User: The target is a bacterial cytoplasmic protein: MSIHIIPVNKLSAKALQGVIEEFISRNGTDYGAVEASLETMFRQVKSKLKDGSVVLVFDDETETTNIFLADDPILKKLR

The starting antibody Fv, numbered sequentially along each chain, is: VH: EVQLVQSGAEVKKPGESLKISCKGSGYTFTNYDIGWVRQMPGKGLEWMGFIQPFDDNTNYAPSFQGQVTISADKSISTAYLQWSSLKASDTAMYYCAREIEHDVYTYMDSWGQGTLVTVSS VL: DIQMTQSPSSLSASVGDRVTITCRASQSIYSYLAWYQQKPGKAPKLLIYAASSLQSGVPSRFSGSGSGTDFTLTISSLQPEDFATYYCQQYLITPYTFGQGTKVEIK

Predicted structure:
């Protein structure tokens, strides 16, 4: 059971920043193929949240929130 | 005082190109997105898209993707909306607006005065 | 895309009346809703953001309420300068769609 897409307002600004930083860290080559500052990468992830191509996902079992691509296979669990 | 000043009204023929401008002042231009809104005569507001002047990242509404180009020149604090080939259906008032962040999402707190574009056969 | 439906399309009211305009989203937008006022021949002006937060400089007779899919703009005592068209806008997911507008006329 146990993962949920959640709205951004479930996170404090600091928590949201941390979740975005974690996503950048594990997906750096997807965003880092162009020479880009950390601020540029932040803005790009925020833009993807705005268009829904990435989502915030809460895992009940680990009680953690992470960002995934909206078409990520892990989201098949929501069926 | 935050101000967005747009270029003057345009009267054009179908097939011509056009680039209209929106100059921001009274704030740090690269810290805020600039959105564009179309209002056809007698109609409501349509969000067209935005640009982040910091890195030129753009987002277009699907109906405007490929129909217009949004760009910026941050050295002169100016955003642009551009057509390569105007149609009569492009006749409208075009507004730029500064977008303010709420969480990661943005709404429009300061608007330009509008640029009327008339495209007639 | 998220559809925004305003009701009514137009209304007439007298100075001093309480006016209520509604906006419905086709899916939950939580509280990511703004209200704008547009007077004839002028640019829109932000009134309300975050569904209920009053923008600086906006008279306190304007208020916003709602969350999820159903939202309301209320003018507690209509003034002659409130003749305008009012638009809601969702800003959760691009394209940041507007409602079709509600024209308020003063009798």
């Amino acid at each position: 059971m146990s993962i949920h897409i959640i709205p951004v307002n479930k996170l404090s600004a600091k928590a949201l920043q941390g979740v975005i930083e974690e996503f950048i860290s594990r997906n750096g080559t997807d965003y880092g193929a162009v020479e880009a500052s950390l601020e540029t990468m932040f803005r790009q992830v925020k833009s993807k949240l705005k268009d829904g191509s990435v989502v915030l996902v809460f895992d009940d079992e680990t009680e953690t929130t992470n960002i995934f691509l909206a078409d990520d296979p892990i989201l098949k669990k929501l069926r | 005082e935050v101000q967005l000043v747009q270029s003057g009204a345009e009267v054009k023929k179908p097939g011509e190109s056009l680039k209209i401008s929106c100059k921001g002042s009274g704030y740090t231009f690269t810290n805020y997105d600039i959105g564009w809104v179309r209002q056809m005569p007698g109609k409501g507001l349509e969000w067209m898209g935005f640009i982040q002047p910091f890195d030129d990242n753009t987002n277009y509404a699907p109906s405007f993707q490929g129909q217009v180009t949004i760009s910026a020149d941050k050295s002169i604090s100016t955003a642009y909306l551009q057509w390569s080939s105007l149609k009569a259906s492009d006749t409208a008032m075009y507004y730029c607006a500064r977008e303010i962040e709420h969480d990661v999402y943005t709404y429009m707190d300061s608007w330009g005065q509008g640029t009327l574009v008339t495209v007639s056969s | 895309d998220i559809q925004m439906t305003q009701s009514p399309s137009s209304l007439s009211a007298s100075v001093g009346d309480r006016v209520t305009i509604t906006c419905r989203a086709s899916q939950s937008i939580y509280s990511y809703l703004a209200w704008y006022q547009q007077k004839p021949g002028k640019a829109p002006k932000l009134l309300i953001y975050a569904a209920s937060s009053l923008q600086s400089g906006v008279p306190s007779r304007f208020s916003g309420s709602g969350s999820g899919t159903d939202f309301t703009l209320t003018i507690s005592s209509l003034q002659p300068e409130d003749f305008a068209t009012y638009y809601c806008q969702q800003y959760l997911i691009t394209p940041y769609t507007f409602g079709q507008g509600t024209k308020v006329e003063i009798k």

Advisor: Every structure and binding effect here is a computational prediction, with no experimental measurement behind it.

User: The first step makes H:F50L, H:N57F and H:T106R, where H: and L: mark the antibody's heavy and light chains and unprefixed residues are the target's. H:F50 rests against K50, while H:N57 grazes S47 and H:T106 grazes K50. What happens?

Advisor: Predicted binding is weaker, so the starting design remains the parent. The variant has no reliable pose, but losing the aromatic ring and adding a positive charge near K50 could both hurt.

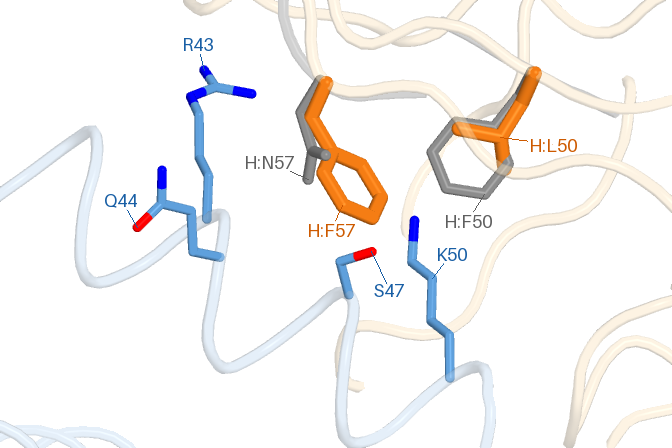
H:N57F and H:F50L are overlaid on the parent's pose near R43, S47 and K50, with old side chains gray, new ones orange and target residues blue. Throughout, dashed lines are the polar contacts of just the one model drawn; a bond that most other predictions lack is treated as absent in the text.

User: What about H:N59P, H:Y105T and L:I93V? H:N59 brushes D51, H:Y105 lies against V8 and K50, and L:I93 against D51.

Advisor: These swaps are predicted to weaken binding, and the placement is uncertain. Proline may strain CDR-H2, and the smaller side chains may leave gaps.

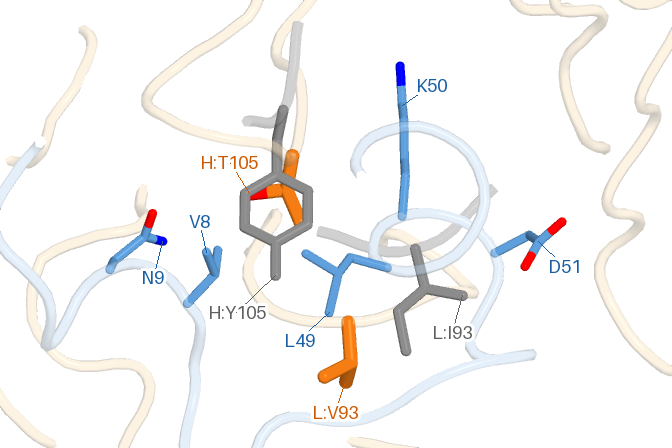
H:Y105T and L:I93V are shown with V8, K50 and D51.

User: Next come H:T30P, L:Y30R and L:L92I. L:Y30 sits against P7; H:T30 just reaches R43, and L:L92 just reaches K50.

Advisor: This variant is expected to be a weaker binder. Its contacts are unclear, though arginine may replace a ring against proline poorly.

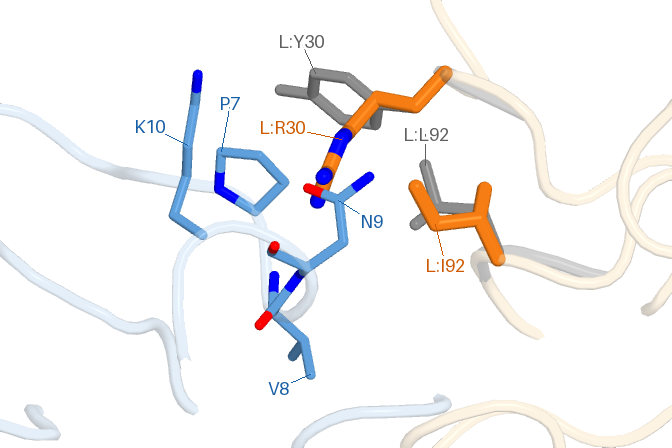
L:Y30R and L:L92I are overlaid on the parent's pose near P7 and N9.

User: And H:N57V, H:D103G and L:I93T? The old residues skim S47, touch V8 and touch D51, respectively.

Advisor: Predicted binding is weaker, with no dependable pose. Glycine leaves no side chain to meet V8 and might loosen CDR-H3.

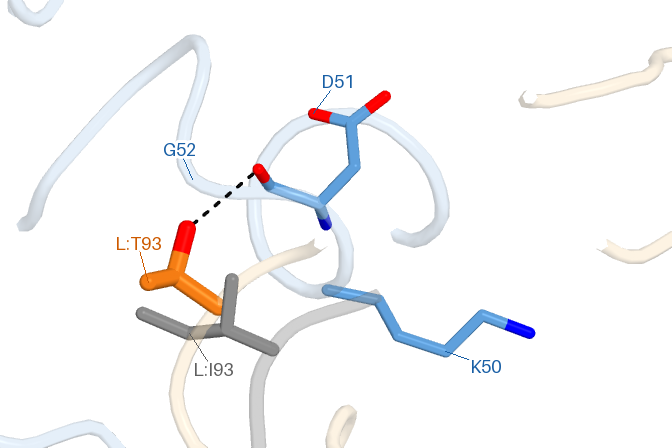
L:I93T is shown with K50, D51 and G52.

User: How do H:Q52R, L:Y30R and L:T94P fare? H:Q52 grazes R43 and S47, L:Y30 meets P7, and L:T94 lies against K50, sharing a backbone-to-backbone hydrogen bond.

Advisor: They are predicted to weaken binding. The model cannot place the variant convincingly, but proline lacks a backbone NH and may disrupt that bond, while arginine near R43 risks repulsion.

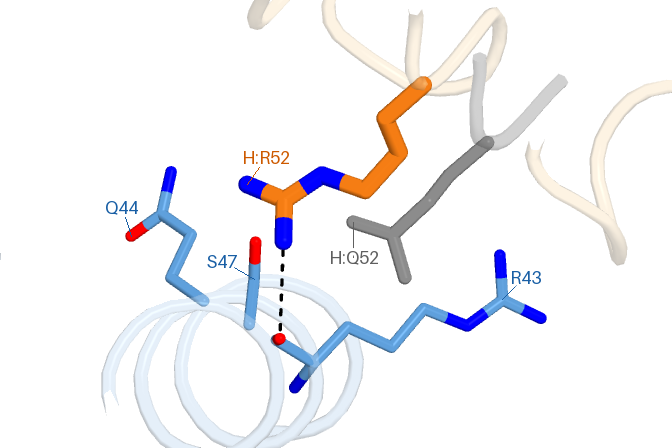
H:Q52R is shown with R43, Q44 and S47.

User: Take H:V104Y, L:Y32N and L:Y96W. H:V104 nestles among V8, K46 and L49. L:Y32 touches N9 and hydrogen-bonds to its backbone, and L:Y96 brushes K50.

Advisor: The result is expected to be a weaker binder, and its pose is unresolved. Tyrosine may be too large for the valine's niche, and asparagine too short to reach N9.

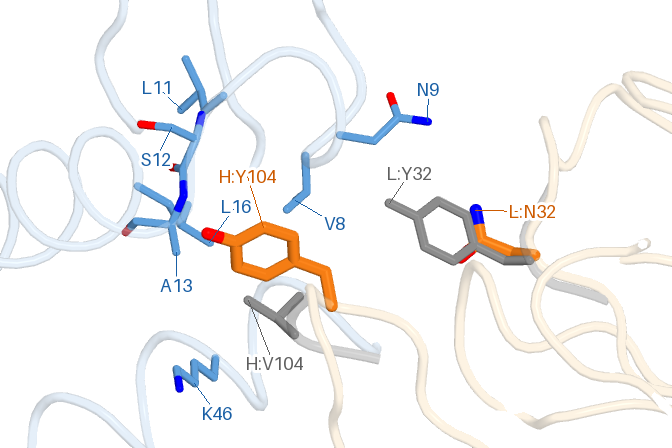
H:V104Y and L:Y32N are overlaid on the parent's pose near V8, N9 and K46.

User: What about H:D33Y, H:D103Q and H:Y105Q? H:D33 forms a salt bridge with K50, H:D103 touches V8, and H:Y105 touches V8 and K50.

Advisor: Predicted binding is stronger, and this becomes the parent. H:Q103 lies against V8 and L16, hydrogen-bonds to the L11 backbone, and bonds to K46 through its own backbone. A longer, neutral side chain probably suits this partly hydrophobic spot.

H:Q105 only skims V8, and H:Y33 rests on K50. H:E101 takes over the K50 salt bridge, while H:V104 gains packing and a backbone hydrogen bond there. No single swap can be credited.

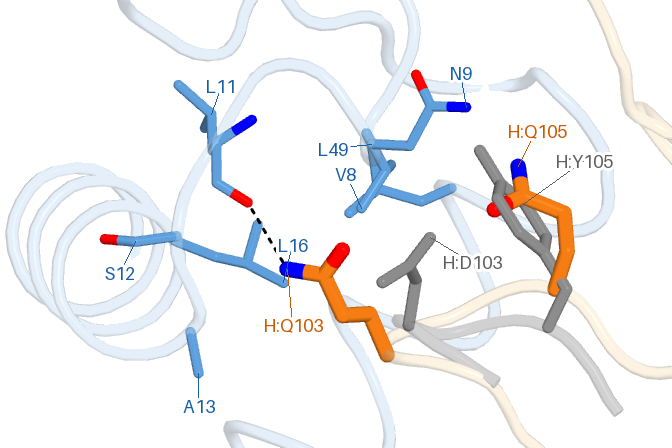
H:D103Q and H:Y105Q are shown with V8, L11 and L16.

User: Next are H:F54I, H:N57D and L:Y96W. In this parent, H:F54 leans on R43, H:N57 hydrogen-bonds to S47, and L:Y96 grazes K50.

Advisor: The swaps are predicted to weaken binding. H:I54 still meets R43, H:D57 keeps the S47 bond, and L:W96 now presses on K50, so the contacts do not explain the decline.

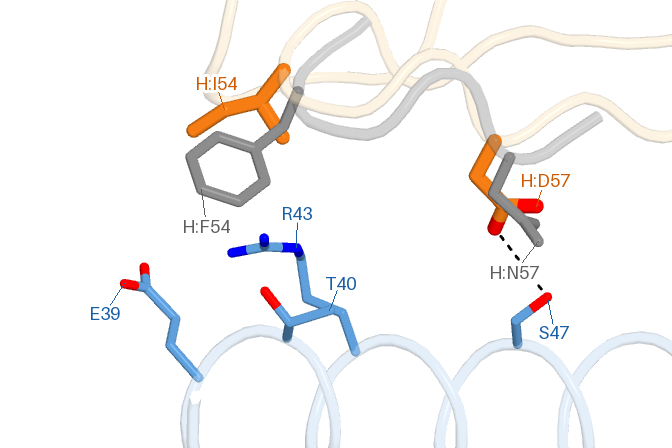
H:F54I and H:N57D are shown with E39, R43 and S47.

User: And H:V104I with L:Y96F? H:V104 touches V8, K46, L49 and K50, with its backbone bonded to K50, which L:Y96 brushes.

Advisor: Predicted binding is much weaker, and no trustworthy pose emerges. An extra methylene may overfill a snug site, although the lost tyrosine hydroxyl could also matter.

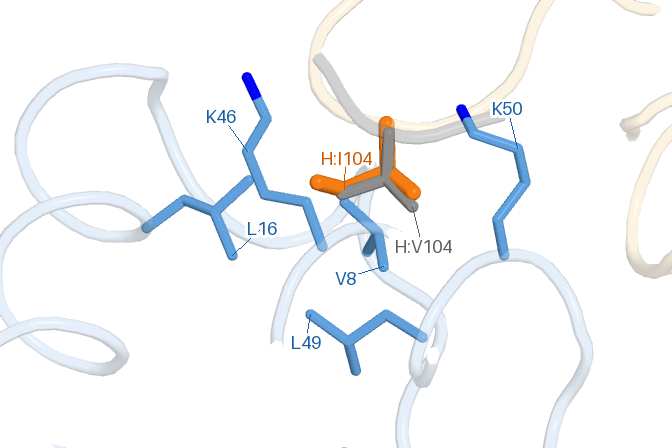
H:V104I is shown with V8, K46, L49 and K50.

User: What do H:Q52S, H:N57Y and L:Y30P do? H:Q52 skims R43, H:N57 bonds to S47, and L:Y30 rests on P7.

Advisor: They are predicted to weaken binding. H:Y57 spreads over S47, K48 and D51, hydrogen-bonding to D51; H:S52 grazes S47, and L:P30 meets N9. Despite further gains nearby, K50 loses the H:E101 salt bridge, H:V104 packing and the L:T94 backbone bond. That grip probably matters more than the additions.

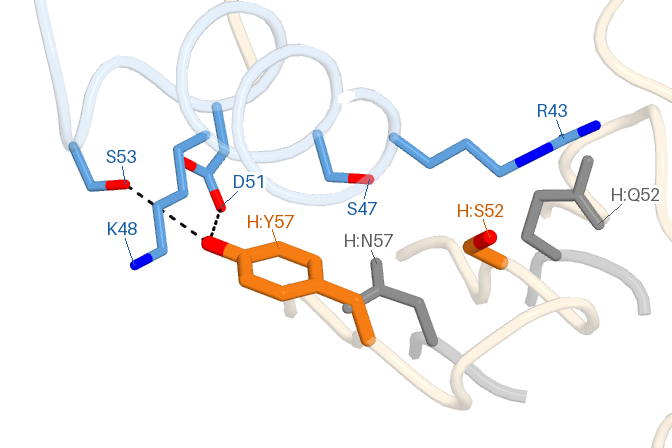
H:N57Y and H:Q52S are shown with R43, S47, K48 and D51.

User: How about L:S31N and L:T94K? L:S31 has no lasting target contact, and L:T94 shares its backbone bond with K50.

Advisor: This is expected to be a much weaker binder. The pose is uncertain, but a lysine beside K50 could repel it and disturb that bond.

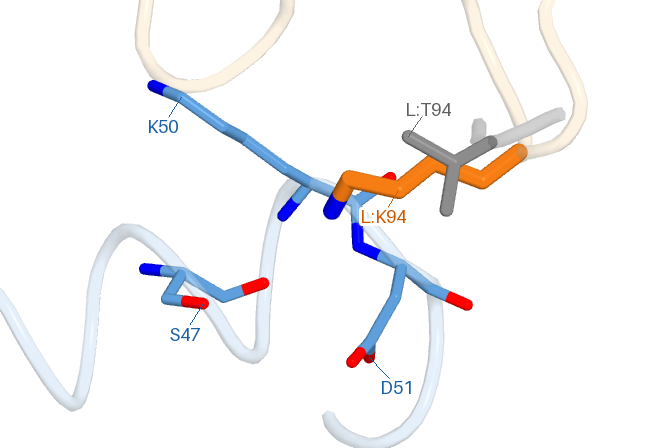
L:T94K is overlaid on the parent's pose near S47, K50 and D51.

User: Now H:N57I and H:N59M, both in CDR-H2. H:N57 hydrogen-bonds to S47, and H:N59 just reaches D51.

Advisor: Predicted binding is stronger, making this the parent. H:I57 settles against R43 and Q44, and H:M59 lies across S47, K50 and D51. H:Q52 now rests on R43 and H:D55 touches and hydrogen-bonds to T40, though H:Y33 stops packing against K50. The nonpolar pair likely covers this helix's side chains better than the short asparagines, but their separate effects are unknown.

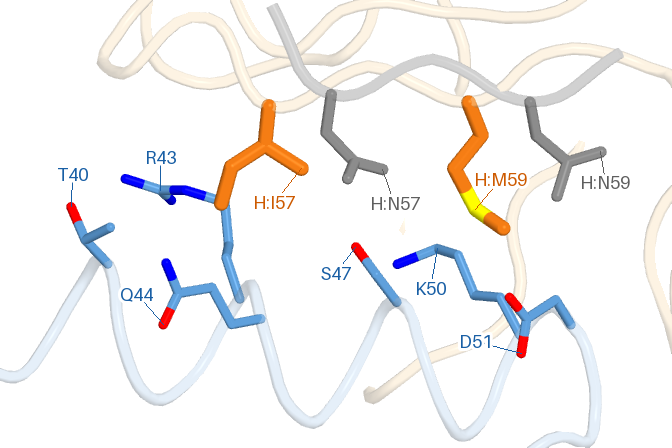
H:N57I and H:N59M are shown with R43, Q44, S47, K50 and D51.

User: What about H:I100Y, H:M108P and L:I93K? Neither heavy-chain residue steadily touches the target, and L:I93 lies against D51.

Advisor: These swaps are predicted to strengthen binding and carry forward into the parent. L:K93 meets D51 and G52; its charge may complement D51, although no salt bridge is modelled. H:Y100 and H:P108 make no steady target contact, so any contribution is probably indirect, perhaps through the shape of CDR-H3.

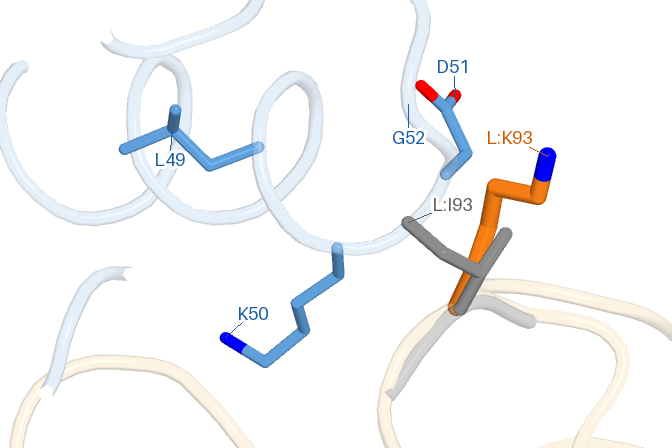
L:I93K is shown with K50, D51 and G52.

User: Next come H:Y33Q, H:Q52W and L:Y96E. In this parent, H:Y33 lies against R43 and hydrogen-bonds to K50, H:Q52 touches R43, and L:Y96 grazes K50.

Advisor: Predicted binding is far weaker, with no settled pose. Glutamine may be unable to span R43 and K50 as tyrosine does, and tryptophan may crowd R43.

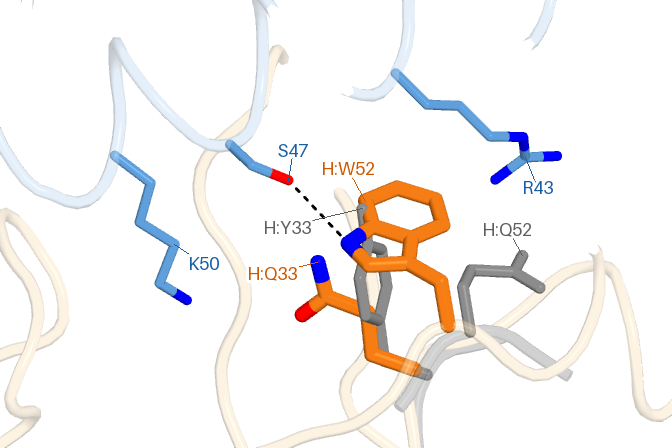
H:Q52W and H:Y33Q are shown with R43, S47 and K50.

User: And H:Y33R with L:K93L? H:Y33 spans R43 and K50, while L:K93 meets D51 and G52.

Advisor: The pair is predicted to weaken binding sharply. New contacts cannot be read reliably, but the swaps plausibly put positive charge between basic residues while removing it beside an acidic one.

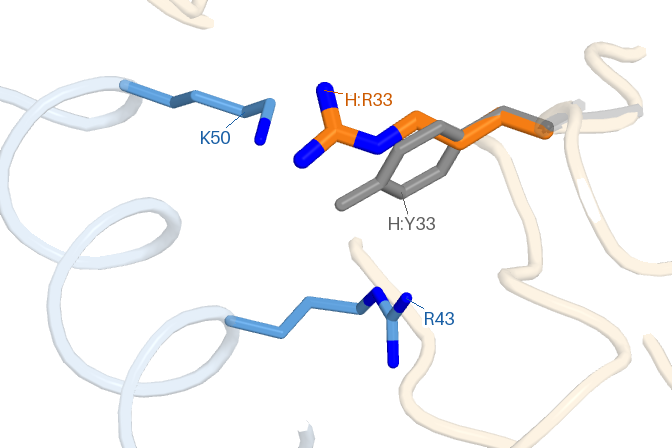
H:Y33R is overlaid on the parent's pose near R43 and K50.

User: What about H:Y33R with H:F54L? H:Y33 has the same contacts, and H:F54 now rests on E39.

Advisor: This is expected to be a far weaker binder, again without a clear pose. The shared H:Y33R makes repulsion from R43 and K50 a reasonable suspect, though it never appears alone.

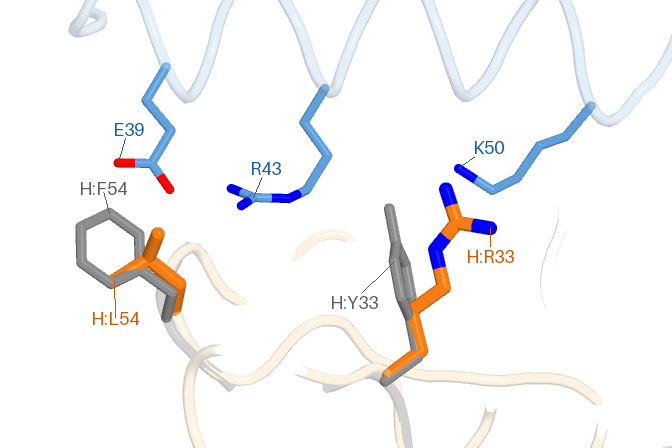
H:Y33R and H:F54L are overlaid on the parent's pose near E39, R43 and K50.

User: Which design comes out best, and what does this target want?

Advisor: The best carries H:D33Y, H:N57I, H:N59M, H:I100Y, H:D103Q, H:Y105Q, H:M108P and L:I93K. Its interface is confidently modelled, and predicted binding is far stronger than at the start. Its sequence is: VH: EVQLVQSGAEVKKPGESLKISCKGSGYTFTNYYIGWVRQMPGKGLEWMGFIQPFDDITMYAPSFQGQVTISADKSISTAYLQWSSLKASDTAMYYCAREYEHQVQTYPDSWGQGTLVTVSS VL: DIQMTQSPSSLSASVGDRVTITCRASQSIYSYLAWYQQKPGKAPKLLIYAASSLQSGVPSRFSGSGSGTDFTLTISSLQPEDFATYYCQQYLKTPYTFGQGTKVEIK

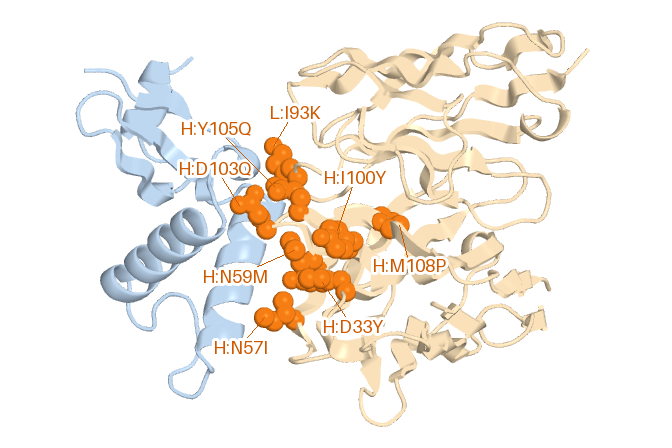
The whole final complex shows the target in pale blue, the binder in pale orange and the changed side chains as orange spheres.

The predictions favor surrounding K50 with an acid at H:E101, which also pairs with K46, aromatic rings at H:Y33 and H:F50, and backbone hydrogen bonds from H:V104 and L:T94. The patch around V8, L16 and L49 suits compact H:V104 and the longer, neutral H:Q103, which bonds to the L11 backbone.

Along the helix, they favor H:F54 against E39, acidic H:D55 pairing with R43, and aliphatic H:I57 and H:M59 covering R43 through D51. On the light chain, L:Y30 and L:Y32 meet P7 and N9, and L:K93 sits beside D51.

They disfavor new positive charges near R43 or K50, larger residues at H:V104, replacing H:Y33, L:Y30 or L:Y96, and gaining peripheral contacts at the expense of K50. Because the swaps come in groups, each individual preference is an inference.